The target is a VapC family toxin from a type II toxin-antitoxin system of Verrucomicrobiae. The site on it combines helical surface with an exposed loop, mixing hydrophobic and charged side chains.

Target sequence: MKVLVDSHIAVWWLDDPSRLSQRAREVIADPANEVFLSAATVWELGLKIAKGKLLMPVDFTDVLREDGFSDLPITVDHANASIHLPRHHGDPFDRLLIAQAIVDDLVLITRDAAMFEYELALLKG

The binder is a 126-residue nanobody, numbered sequentially along its chain rather than by an antibody scheme.

Starting sequence: EVQLVESGGGLVQPGGSLRLSCAASGRTFSKYPMAWFRQAPGQEREFVAGINNAGSNTLYADSVRGRFTNSRDNSKNTLYLQMNSLRAEDTAVYYCAASKVITEDQKEPPSARSYWGQGTLVTVSS

All structures and outcomes here are computed rather than measured, and real binding may differ. Each mutant is built on and compared with the template, the best design so far. Substitutions are always in the binder, as are all residues not assigned to the target.

Q: How do K to R at position 31, P to N at 33 and R to Y at 113 affect affinity?

A: Predicted affinity falls sharply, and the starting design remains the template. There, K31 grazes target P57, P33 rests on target M56 and P57, and R113 meets target P17. The mutant cannot be placed reliably. Losing proline's nonpolar ring may matter, but no substitution is isolated.

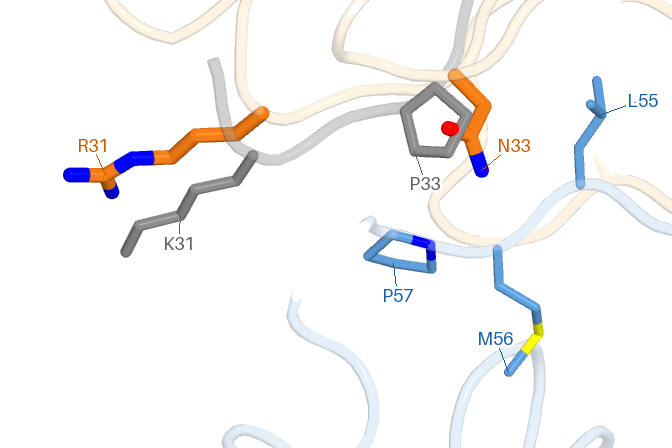
P to N at 33 and K to R at 31, with old side chains gray, new ones orange and target L55, M56 and P57 blue. The close-ups each come from a single predicted structure, whose polar contacts are dashed; the discussion ignores those that don't recur across predictions.

Q: Is binding increased, decreased or unchanged by S to K at position 56, V to L at 101 and I to Q at 102?

A: Greatly decreased, in the prediction. In the template, S56 skims target V58, V101 fits against target V11, D15 and M56, and I102 lies on target L55, their backbones hydrogen-bonded. No dependable complex emerges for the mutant; extra bulk or polarity may disturb this largely hydrophobic patch.

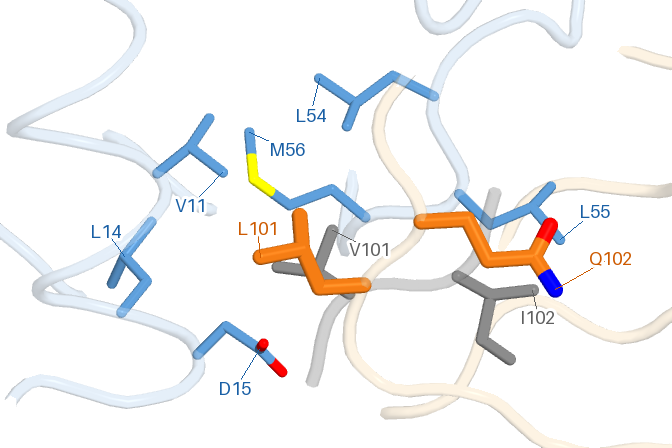
V to L at 101 and I to Q at 102, with target V11, D15, L55 and M56.

Q: Would G to S at position 50 be a step backward?

A: Yes, predicted binding worsens greatly. G50 only brushes target L55, and the serine mutant's placement is uncertain. Since even this small side chain is costly, the position probably needs glycine's minimal size or backbone freedom.

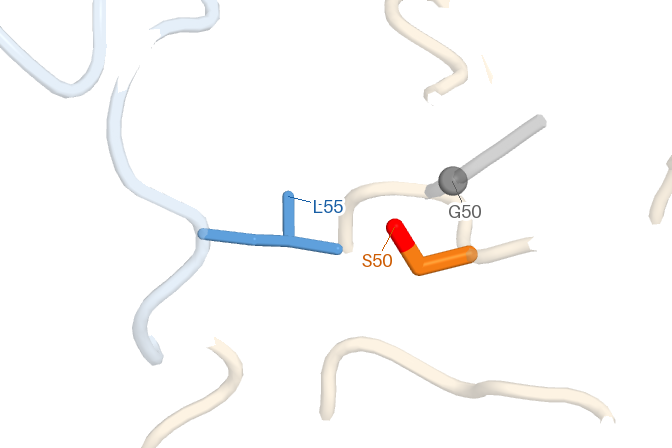
G to S at 50, with target L55.

Q: Are I to V at position 102, E to I at 104 and R to Y at 113 tolerated without loss of affinity?

A: No, much of the predicted affinity is lost. Isoleucine cannot keep the salt bridge from E104 to target K53, while the other substitutions alter side chains lying on target L55 and P17. Without a trustworthy mutant structure, the cause stays open.

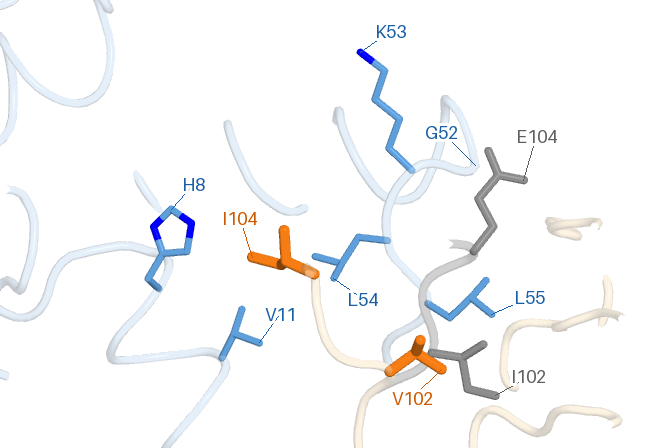
I to V at 102 and E to I at 104, with target K53 and L55.

Q: Are N to S at position 53, T to E at 103 and A to N at 112 expected to increase affinity?

A: No; a large decrease is expected. N53 sits against target P57 and hydrogen-bonds to the backbone of target V58, whereas T103 and A112 make only glancing contacts. Serine may be too short for that bond, though the mutant's arrangement is unresolved.

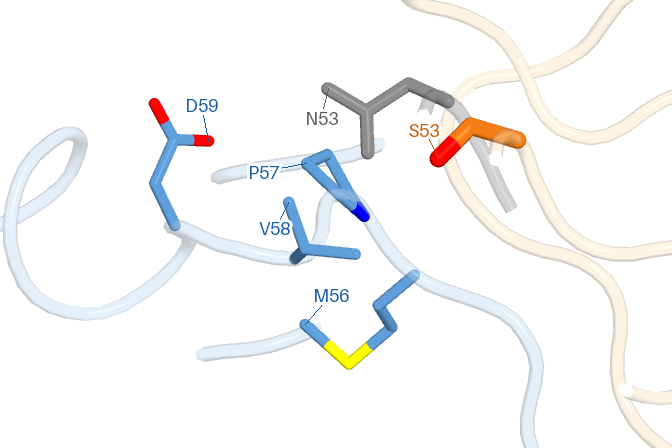
N to S at 53, with target P57 and V58.

Q: What is the expected outcome of K to V at position 31, K to D at 100 and V to F at 101?

A: Binding is likely much impaired relative to the template, and no clear binding mode appears. K100 lies near target D15, which could repel an aspartate. Phenylalanine may also overfill the space V101 occupies by target V11 and M56.

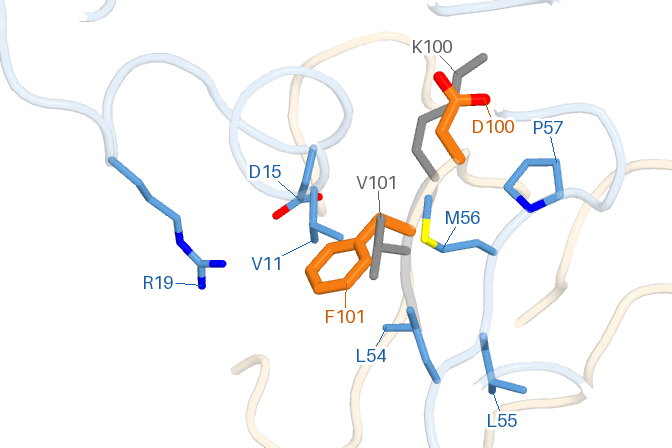
K to D at 100 and V to F at 101, with target V11, D15 and M56.

Q: How do L to D at position 59, P to T at 110 and S to H at 111 affect affinity?

A: Predicted affinity drops steeply. In the template, L59 covers target G52 and L55, S111 hydrogen-bonds to target D15, and P110 has no stable partner. The new contacts cannot be established, but a charge beside target L55 is plausibly unfavorable.

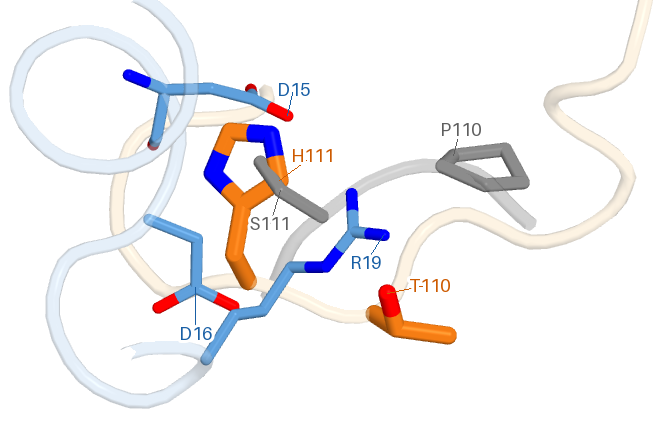
P to T at 110 and S to H at 111, with target D15, D16 and R19.

Q: Is binding increased, decreased or unchanged by K to R at position 100?

A: About unchanged in the prediction, so the template keeps lysine. Arginine firms up a light contact with target L14, and S99 gains a hydrogen bond to target D15. These added contacts bring no evident benefit.

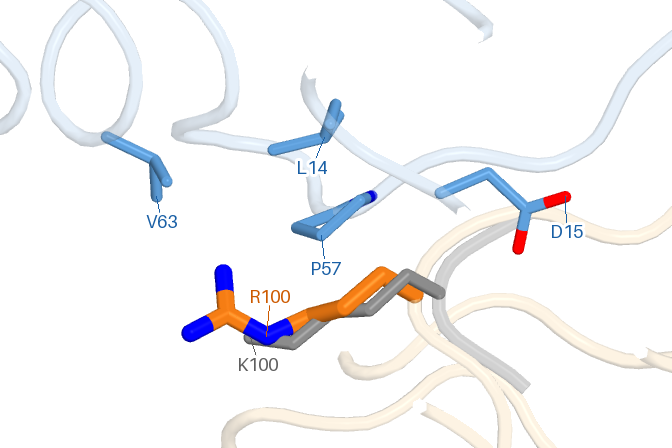
K to R at 100, with target L14, D15 and P57.

Q: Would T to W at position 103 be a step backward?

A: No, it is a predicted step forward, and W103 enters the template. Threonine scarcely reaches target K53 and L54, while tryptophan lies against target K48 and L54. E104 adds packing and a backbone hydrogen bond with target K53, and E108 hydrogen-bonds to target W12. The broad ring probably fills unused space and steadies CDR3, the third binding loop.

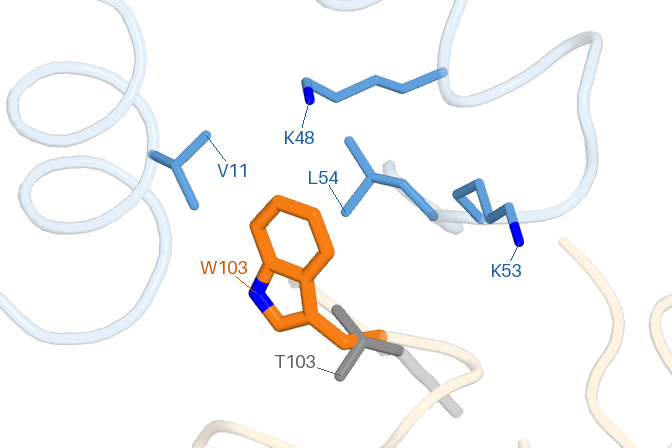
T to W at 103, with target K48, K53 and L54.

Q: Are I to V at position 102, P to E at 109 and P to N at 110 tolerated without loss of affinity?

A: No, the predicted loss is large. V102 preserves the contacts with target L55, but the backbone hydrogen bond from position 109 to target R19 disappears, and neither proline replacement engages the target. W103 also loses target K48, and E108 loses target W12. The prolines may hold CDR3 in shape.

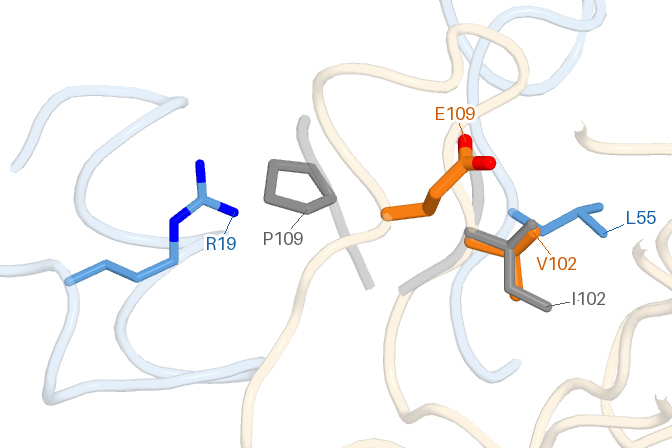
I to V at 102 and P to E at 109, with target R19 and L55.

Q: Are N to D at position 52, A to V at 54 and N to R at 57 expected to increase affinity?

A: Yes, an increase is expected, and all three join the template. R57 settles against target I49, which asparagine hardly reaches. V54 meets target V58 as alanine does, and position 52 stays in marginal contact. Added nonpolar surface may explain the gain, but the credit cannot be divided.

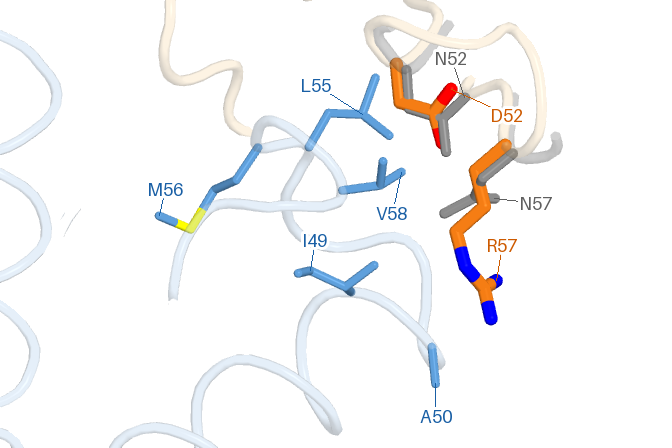
N to D at 52 and N to R at 57, with target I49, L55 and V58.

Q: What is the expected outcome of K to R at position 31, K to L at 100 and Q to R at 106?

A: Binding is likely improved, and the template takes all three. Where K31 makes a faint contact, R31 lies on target P57 and V63 and forms salt bridges with target D59 and E66. L100 closes in on target L14. Position 106, previously unengaged, forms a salt bridge with target D15, though near the like charge of target R19. W103 gains a hydrogen bond to target D15 as S111 loses its own. Better charge pairing plausibly helps.

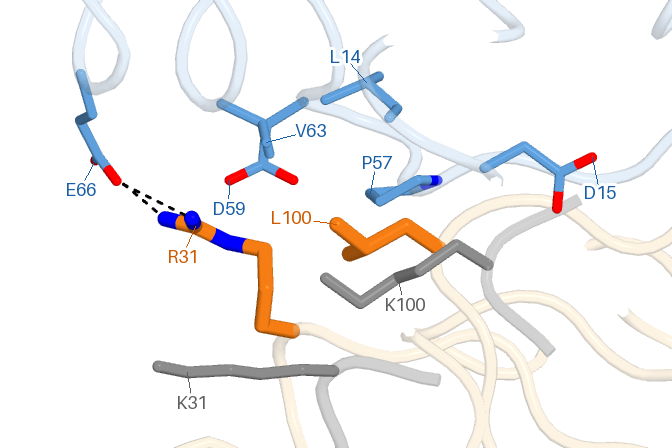
K to R at 31 and K to L at 100, with target L14, P57, D59, V63 and E66.

Q: How do R to T at position 57, S to G at 99 and P to V at 110 affect affinity?

A: Predicted affinity decreases greatly. T57 gives up arginine's packing against target I49 and A50, V110 loses proline's against target D15 and D16, and G99 loses a slight touch on target D15. R31 also parts from target P57, D59 and V63, suggesting a wider shift.

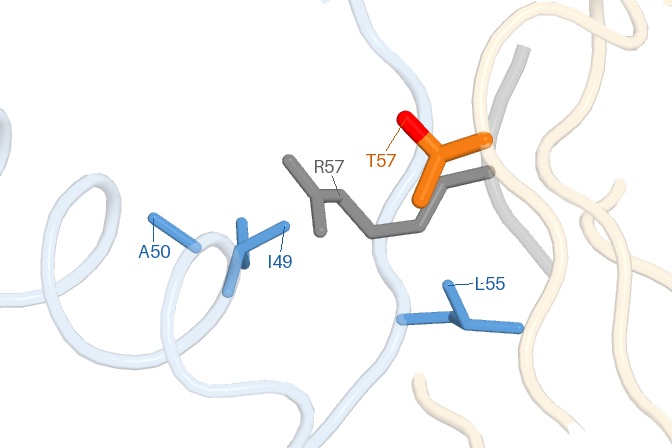
R to T at 57, with target I49, A50 and L55.

Q: Is binding increased, decreased or unchanged by L to V at position 100?

A: Strongly decreased, as modelled. Valine still meets target L14 and adds target P57, and S111 regains bonding to target D15, yet R31 loses target P57, D59 and V63. Valine branches close to the backbone and may displace R31 from the neighboring surface.

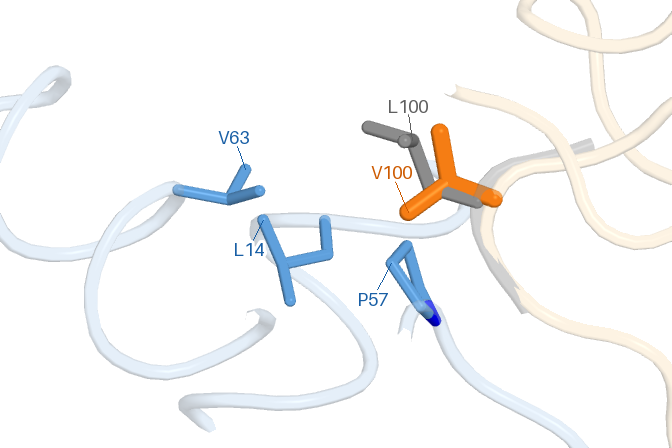
L to V at 100, with target L14, P57 and V63.

Q: Would G to L at position 50, D to L at 52 and L to S at 59 be a step backward?

A: Yes, predicted binding is far poorer, with no credible placement. All three template residues lie near target L55. Leucine may crowd a position where serine already fares badly, while S59 offers less hydrophobic cover for target G52 and L55.

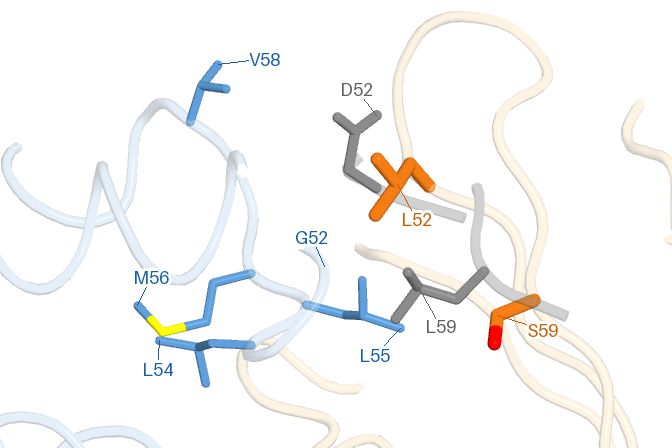
D to L at 52 and L to S at 59, with target G52, L55 and V58.

Q: Are N to D at position 53, L to I at 100 and A to I at 112 tolerated without loss of affinity?

A: No, predicted affinity declines. D53 retains asparagine's contacts, but I112 meets target D16 more loosely than alanine. I100, branched like valine, adds contact with target P57, and R31 again loses target P57, D59 and V63. The same displacement may be at work.

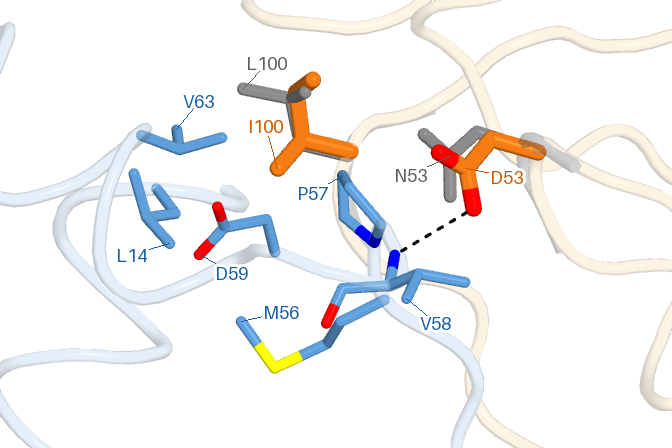
N to D at 53 and L to I at 100, with target L14, P57, V58 and V63.

The best design overall is the twelfth mutant, predicted to bind far better than the start through a confidently modelled interface. It carries R31, D52, V54, R57, L100, W103 and R106.

Final sequence: EVQLVESGGGLVQPGGSLRLSCAASGRTFSRYPMAWFRQAPGQEREFVAGIDNVGSRTLYADSVRGRFTNSRDNSKNTLYLQMNSLRAEDTAVYYCAASLVIWEDRKEPPSARSYWGQGTLVTVSS

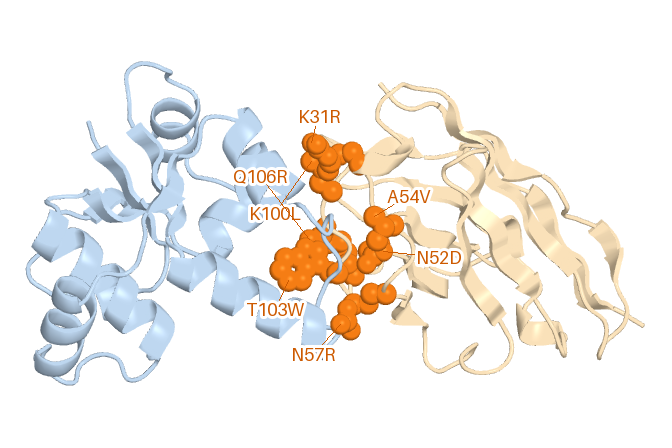
The whole final complex, with the target pale blue, the binder pale orange and side chains that differ from the start as orange spheres.

For this target, the predictions favor a hydrophobic center: P33, V54 and L59 along the target's loop, L100 and V101 by target L14, and a large aromatic at 103 against target V11 and L54. N53 and the backbones of I102 and E104 hydrogen-bond to that loop's backbone. Arginines suit the edges, with R31 facing target D59 and E66, R106 facing target D15, and R57 lying on target I49 and A50. Among the gains, only W103 is established on its own.

The predictions disfavor serine in place of G50 and valine in place of L100. Less certainly, since the evidence comes from combined substitutions, they disfavor isoleucine at 100, a larger residue at 101, polar residues at 33 or 59, and removal of the prolines at 109 and 110.